# Mutating a two-helix minibinder against an AraC-like protein

The target is an AraC-like DNA-binding protein from Bacteroidota, possibly a single domain of it.

Target sequence: MRNPIPTEYVSRKAEILARFKQVLEDHLDDFMAGRIEKMHEIKEIANIMGLHPVHLSKVIKLETGHHACYFYEQRILLEAKKLLADTTLPIGMIAHRLDYDVSNFTKFFKRFTGITPSSFRKSIANHSE

Starting binder sequence: SDEIKRLIEILHRLHRAARALEQAGGGSPEVDRIIDRIYDLMQEVDKMIDEALEREEERRRRQ

Computed backbone of the complex, before any changes:
Amino acid sequence: MRNPIPTEYVSRKAEILARFKQVLEDHLDDFMAGRIEKMHEIKEIANIMGLHPVHLSKVIKLETGHHACYFYEQRILLEAKKLLADTTLPIGMIAHRLDYDVSNFTKFFKRFTGITPSSFRKSIANHSE
Amino acid sequence: SDEIKRLIEILHRLHRAARALEQAGGGSPEVDRIIDRIYDLMQEVDKMIDEALEREEERRRRQ
Repeated sequence: MRNPIPTEYVSRKAEILARFKQVLEDHLDDFMAGRIEKMHEIKEIANIMGLHPVHLSKVIKLETGHHACYFYEQRILLEAKKLLADTTLPIGMIAHRLDYDVSNFTKFFKRFTGITPSSFRKSIANHSE
Repeated sequence: SDEIKRLIEILHRLHRAARALEQAGGGSPEVDRIIDRIYDLMQEVDKMIDEALEREEERRRRQ
């Protein structure tokens, strides 16, 4: 650690993965709170971490078997699920909060979960009964 | 390594394009089909990355 080269710490793959997930979470929180006007791209996430985007993505792929874009989409999906479960906001309002056109949001959600946002919300309500 | 780097760069660019189309609005059938094709391409590129990583690991094991 005495050596001023932070790159020695970034060669640790598990540490890079944990930080990547934290930076993804923090940027989405900032976006939802209005502290930033748009979500970061993978390139910008890597820059925040002080890593080259290709290096970051290779580490993520090797550690998890999934590409970095997968985790990016999963974090957005998690926020969408929380809004569907915890609020009564119309689907179109949830889409707008996440910077999607409503039809594109429905397709995004179905692509990654297999069901529509409306069906997801309904399944939670039925299960709780 | 140069192959893996190039494939990862392509994947990032495909993801950026899909994101931009999803945010631009106008859920026309043509735009929907294009977005689907981009995600299909991302899956194919990801498979190519898997195969390249496997070849790299197999070469290392033989040394």

All structures and mutation effects described here are computed predictions, not measurements.

## Trial 1: L11F

The starting design is the first incumbent, the best design so far. Leu11, in its first helix, rests against target His67 and is changed to phenylalanine. Predicted binding is greatly reduced.

The ring reaches target Cys69 as well as His67, and binder Arg19 and Glu22 gain polar contacts. However, binder Ile8, His12 and His15 lose their packing against target Val54, Pro53 and Tyr72, respectively. The extra bulk probably shifts the helix out of its seat.

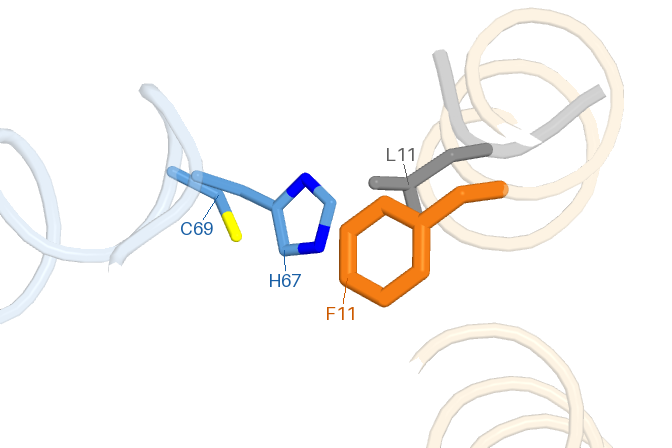
L11F beside target His67 and Cys69, with the old side chain in gray, the new one in orange and target residues in blue. The close-ups each come from a single predicted structure, whose polar contacts are dashed; the text follows the consensus of the predictions, so the two can differ.

## Trial 2: E22R

Binder Glu22 lies against target Tyr100, forms a salt bridge with Arg111 and hydrogen-bonds through its backbone to Asn104. Reversing its charge with arginine reduces predicted binding.

Arg22 pairs with target Glu73 and hydrogen-bonds to Tyr100, but the links to Arg111 and Asn104 are gone. Binder Arg19 also loses its hold on target Tyr72 and Tyr100. The new interactions, including hydrogen bonds from binder Asp32, apparently do not repay these losses.

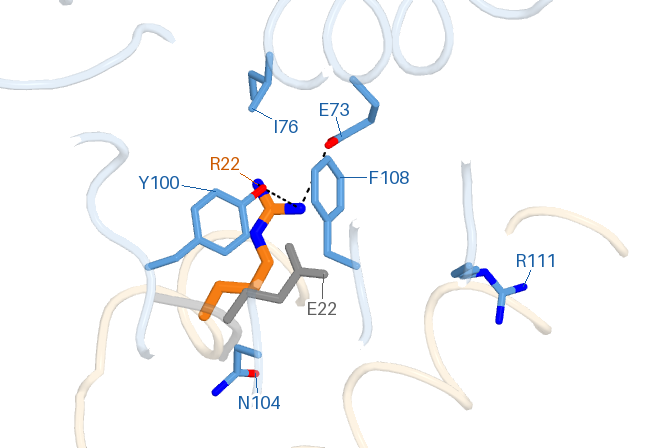
E22R with target Glu73, Tyr100, Asn104 and Arg111.

## Trial 3: Q23W

Near the end of the first helix, binder Gln23 touches target Asp99 and hydrogen-bonds to it. With tryptophan in its place, predicted binding falls sharply.

Trp23 still touches Asp99 but makes no hydrogen bond, and binder Arg19 trades its packing against target Tyr72 for packing against Tyr100. A large ring seems a poor substitute for a flexible amide beside a carboxylate.

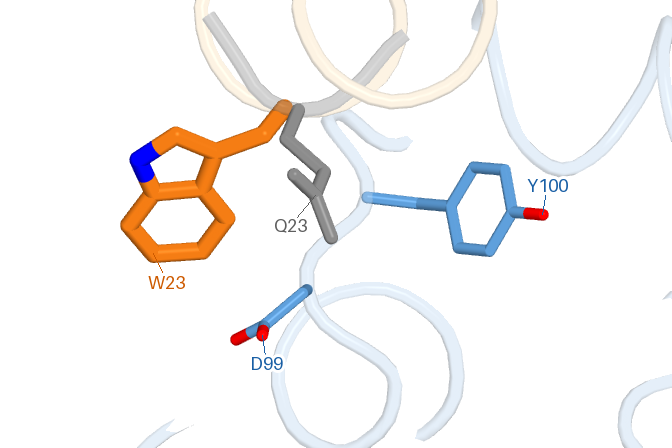
Q23W with target Asp99 and Tyr100.

## Trial 4: Q23N

Asparagine keeps the amide of binder Gln23, the partner of target Asp99, on a side chain one carbon shorter. Predicted binding is reduced.

Contact with Asp99 survives, but the hydrogen bond does not, and nothing else changes. Both substitutions at this position lose that bond, suggesting that it needs glutamine's reach as well as its chemistry.

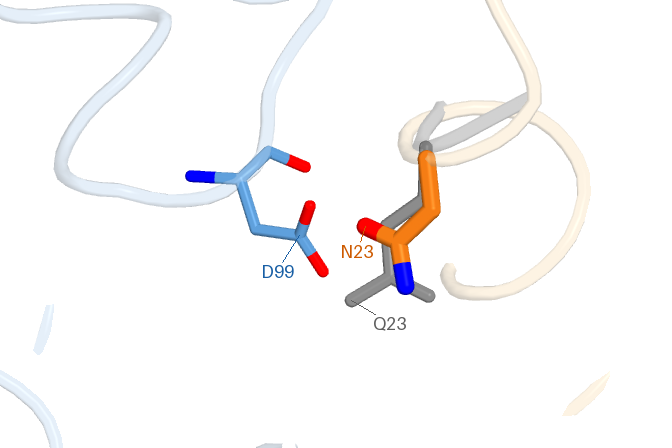
Q23N with target Asp99.

## Trial 5: L11Y

Tyrosine replaces binder Leu11, the neighbor of target His67. The result is a large reduction in predicted binding.

Like phenylalanine, it touches both His67 and Cys69, and binder Asp46 gains a hydrogen bond to His67. Yet binder Ile8 comes away from target Val54 and Ser57, and binder His12 from Pro53. The similar pattern with both rings suggests that there is too little room here for an aromatic residue.

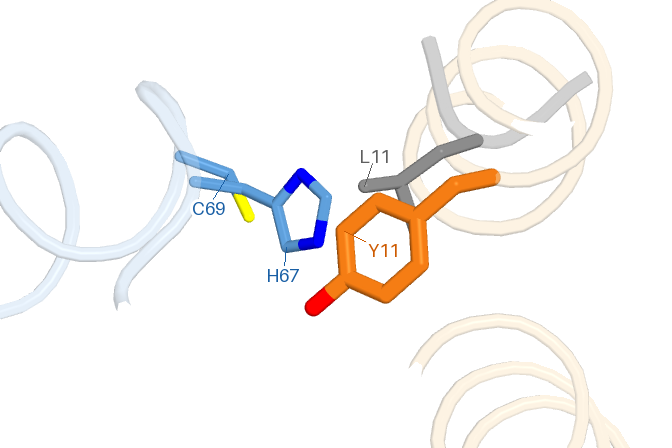
L11Y with target His67 and Cys69.

## Trial 6: R19W

Binder Arg19 lies along target Tyr72 and hydrogen-bonds to Tyr100. Mutating it to tryptophan greatly reduces predicted binding.

The complex cannot be modelled reliably, so no new contacts can be described. Arginine offers a long, flexible stem for packing and a charged tip for hydrogen bonding, a combination that a rigid indole probably cannot reproduce.

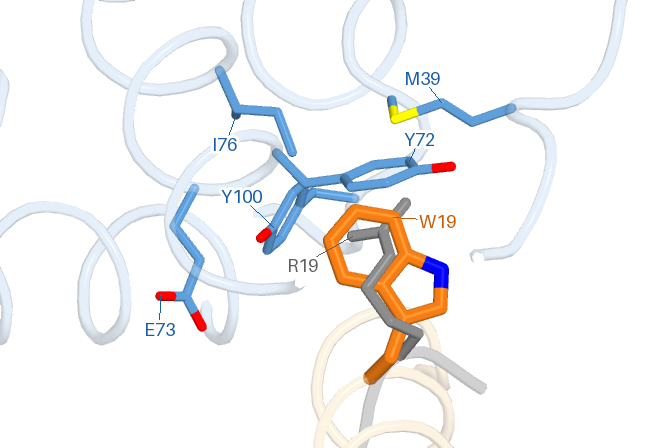
R19W with target Tyr72, Glu73 and Tyr100.

## Trial 7: L21V

Binder Leu21, in the first helix, only grazes target Asn104. When it becomes valine, predicted binding is reduced.

The backbone of Val21 makes a hydrogen bond to Asn104, so the contacts do not explain the decline. Valine branches close to the backbone and is less suited to helices than leucine, so the cost may lie within the binder.

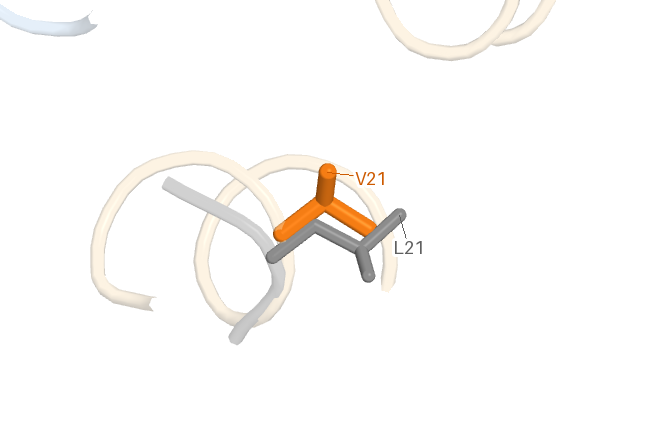
L21V, with no target residue close enough to be drawn.

## Trial 8: E9R

In the first helix, binder Glu9 sits against target Val54. Substituting arginine lowers predicted binding.

Arg9 only brushes Val54, and farther along the helix binder Arg19 loses contact with target Tyr72. Poorer packing may contribute, as may the removal of a negative charge facing a target helix that carries Lys58 and Lys61.

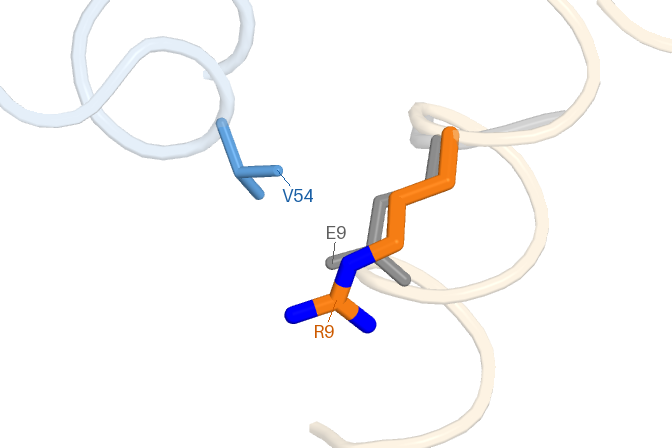
E9R with target Val54.

## Trial 9: R19M

Methionine is tried in place of binder Arg19, which spans target Tyr72 and Tyr100. Predicted binding is much reduced.

Again, no dependable arrangement of the two proteins emerges. Methionine is flexible and could in principle lie against a tyrosine, but it lacks arginine's charge and hydrogen-bond donors. A nonpolar stem alone appears insufficient.

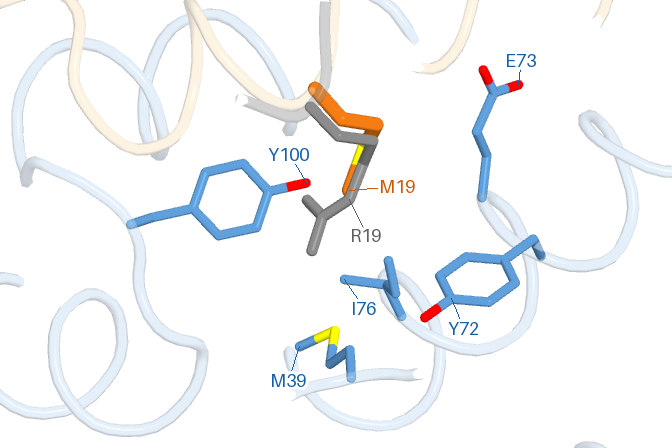
R19M with target Tyr72, Glu73 and Tyr100.

## Trial 10: D46H

Asp46, in the binder's second helix, forms a salt bridge with target Lys61 and touches His67. Changing it to histidine brings a steep drop in predicted binding.

The variant's placement on the target is too uncertain to read contacts from. Histidine is larger than aspartate and carries no negative charge, so loss of the pairing with Lys61 is a likely cause.

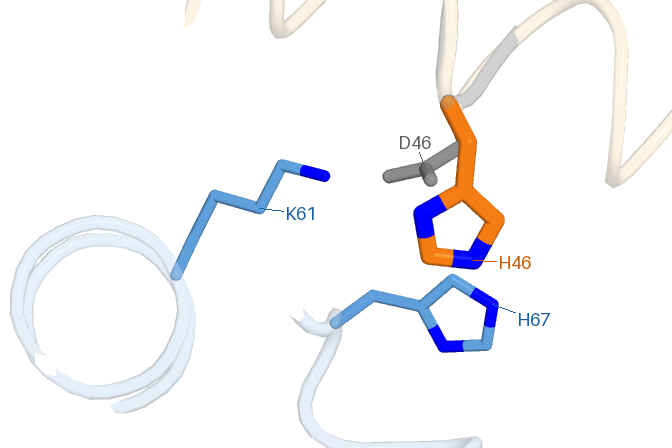
D46H laid onto the incumbent's pose, with target Lys61 and His67.

## Trial 11: D46Y

Binder Asp46, which contacts target Lys61 and His67, now becomes tyrosine. Predicted binding is greatly reduced.

This variant also lacks a reliable docked structure. An aromatic ring can interact favorably with lysine or histidine, but here it seems unable to stand in for a compact carboxylate.

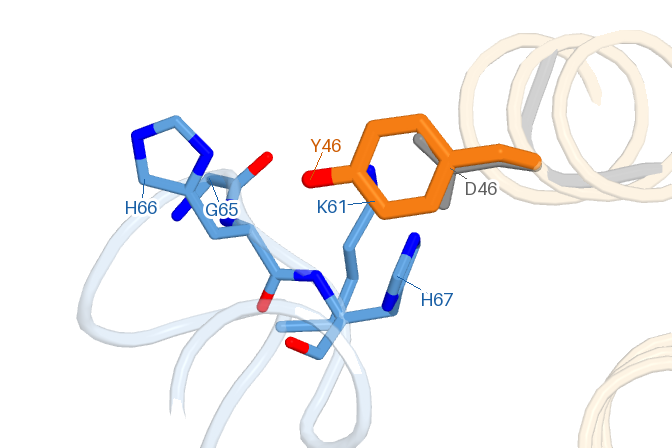
D46Y laid onto the incumbent's pose, with target Lys61, Gly65, His66 and His67.

## Trial 12: I4L

Ile4, near the binder's amino terminus, has no consistent contact with the target. Exchanging it for its isomer leucine improves predicted binding, and this variant becomes the incumbent.

Leu4 lies against target Lys58, and no other contact is lost. Leucine branches farther from the backbone, which probably helps it reach the nonpolar stem of the lysine. It also favors helices more than isoleucine does.

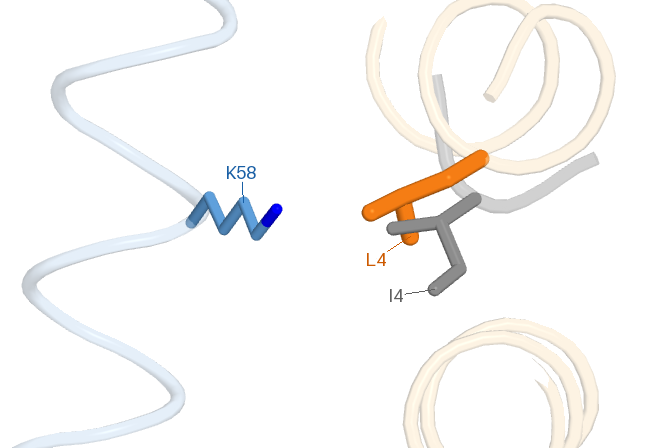
I4L with target Lys58.

## Trial 13: D32Q

In the incumbent, which now carries I4L, Asp32 of the second helix touches target Lys107. It is mutated to glutamine. Predicted binding is improved, and I4L/D32Q is carried forward as the incumbent.

Gln32 makes only light contact with target Ser103, Asn104 and Lys107, while the backbone of Gly26, in the binder's loop, gains a hydrogen bond to Asn104. The benefit may therefore be indirect, with a neutral, helix-friendly residue letting the loop settle against the target.

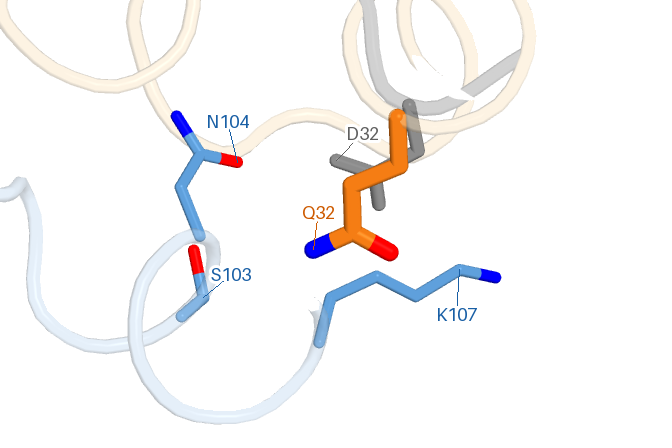
D32Q with target Ser103, Asn104 and Lys107.

## Trial 14: D46T

Threonine, a small neutral residue, replaces binder Asp46 beside target Lys61 and His67. Predicted binding is far weaker than the incumbent's.

The complex is once more too uncertain to interpret. Since threonine is close to aspartate in size, bulk alone cannot account for the results at this position. All three substitutions remove the negative charge, which points to the salt bridge with Lys61.

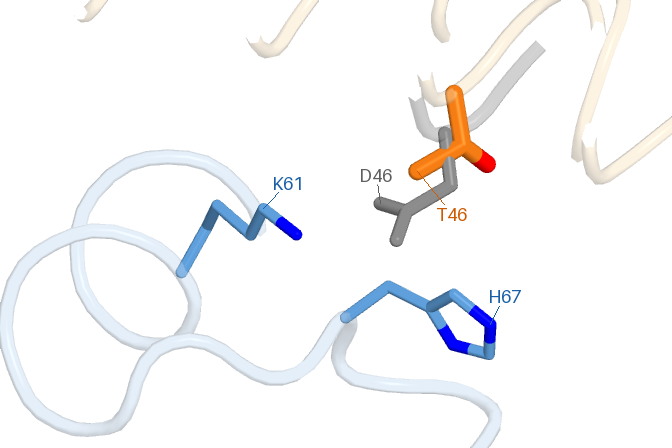
D46T laid onto the incumbent's pose, with target Lys61 and His67.

## Trial 15: R19Q

Glutamine puts a neutral amide at binder position 19, where arginine contacts target Tyr72 and Tyr100. This reduces predicted binding by a large margin.

No trustworthy binding geometry is obtained. Glutamine can donate hydrogen bonds, but it is shorter than arginine and uncharged. Together with the tryptophan and methionine variants, it suggests that the site needs arginine's reach, its charged tip, or both.

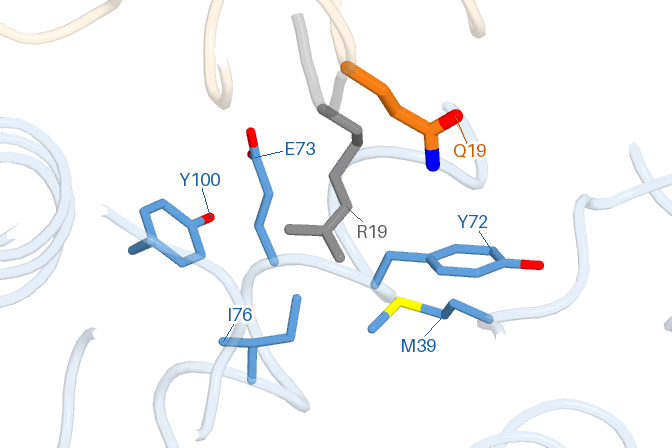
R19Q with target Tyr72, Glu73 and Tyr100.

## Trial 16: H15F

Midway along the first helix, binder His15 nestles against target Cys69, Tyr72 and Glu73 and hydrogen-bonds to Glu73. With phenylalanine here, predicted binding is greatly reduced.

Phe15 keeps those neighbors and adds target Ile42, but it cannot make the hydrogen bond. Binder Arg19 also shifts its packing from target Tyr72 to Tyr100. Covering a carboxylate with a nonpolar ring probably costs more than the extra contact returns.

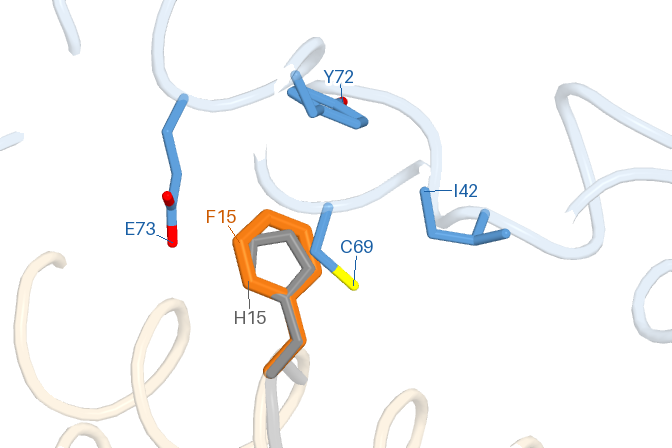
H15F with target Ile42, Cys69, Tyr72 and Glu73.

## Trial 17: I35V

Binder Ile35, in the second helix, lightly touches target Asn104 and Arg111. Trimming it to valine reduces predicted binding.

Val35 retains only the faint contact with Arg111, while binder Gln32 gains a hydrogen bond to target Ser103. These small changes offer no clear explanation. The missing carbon may have helped fill space at the interface or between the binder's helices.

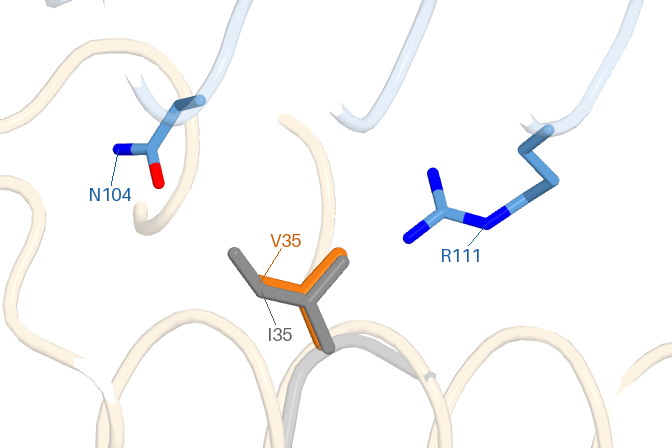
I35V with target Asn104 and Arg111.

## Trial 18: E9M

Methionine replaces binder Glu9 next to the hydrophobic target residue Val54. Predicted binding is reduced.

Met9 preserves that contact, and an unfavorable approach between binder Glu22 and target Glu73 disappears, so the contacts do not account for the result. Both arginine and methionine remove glutamate's charge, which may matter even without a direct salt bridge.

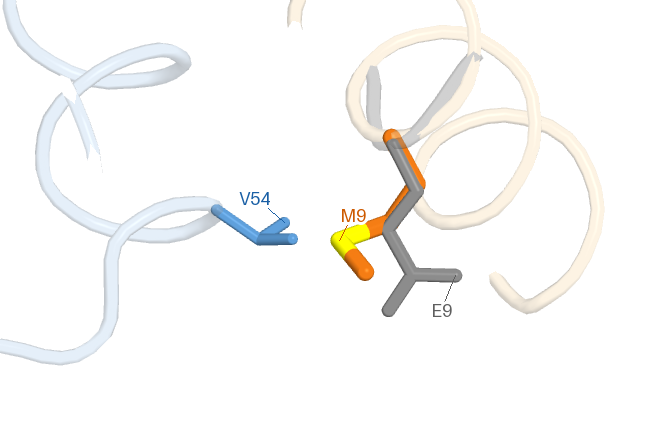
E9M with target Val54.

## Trial 19: L53F

Late in the incumbent's second helix, Leu53 fits against target Lys58, Lys61 and Leu62. Enlarging it to phenylalanine causes a large fall in predicted binding.

Phe53 touches the same residues, but binder Glu56 loses its salt bridge with target Lys58. The ring probably disturbs the local fit, and relief of the repulsion between binder Glu22 and target Glu73 does not appear to compensate.

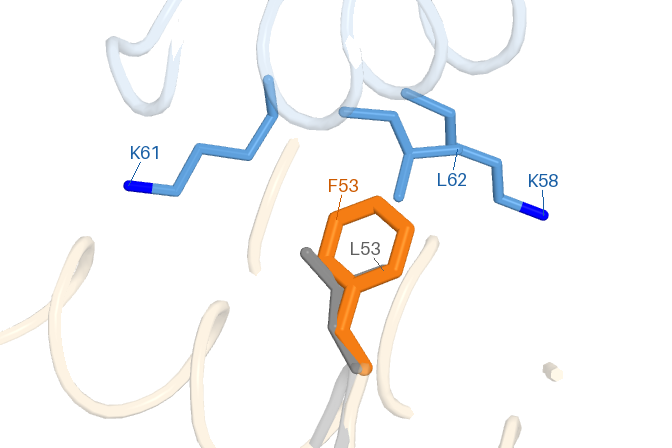
L53F with target Lys58, Lys61 and Leu62.

## The resulting design

The best design is I4L/D32Q, with improved predicted binding over the start and a confidently modelled interface.

Final binder sequence: SDELKRLIEILHRLHRAARALEQAGGGSPEVQRIIDRIYDLMQEVDKMIDEALEREEERRRRQ

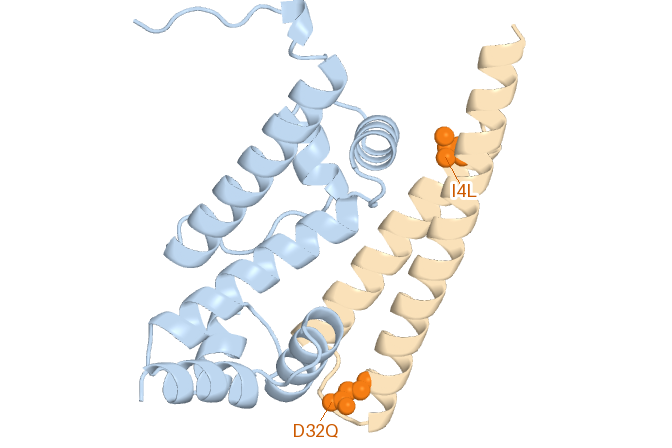
The final complex, with the target in pale blue, the binder in pale orange and the I4L/D32Q side chains as orange spheres.

## What the target wants from a binder

The predictions favor precisely matched polar side chains. The strongest evidence is for binder Arg19, against target Tyr72 and Tyr100, and binder Asp46, paired with target Lys61: every replacement tried at either position greatly reduces predicted binding. They also favor a hydrogen-bonding ring at binder position 15 for target Glu73, an acid at 22 for target Arg111, and glutamine at 23 to reach target Asp99.

For packing, the predictions favor leucine at binder positions 4, 11 and 53, against target Lys58, His67 and the Lys58–Lys61–Leu62 patch, respectively. Glutamine is preferred to aspartate at 32, and Glu9, Leu21 and Ile35 are best kept, although the reasons are less clear. Binder Ile8, His12, Arg16, Asp36, Tyr39, Asp50 and Glu56 are among the other residues supporting the modelled interface, but their preferences remain untested.

The changes to avoid are bulky aromatic substitutions at 11, 15, 19, 23, 46 and 53, removal or reversal of the charges at 9, 19, 22 and 46, and shorter side chains at 21, 23 and 35. On this surface, the predictions favor modest changes at the edges that leave the existing hydrogen bonds and salt bridges intact.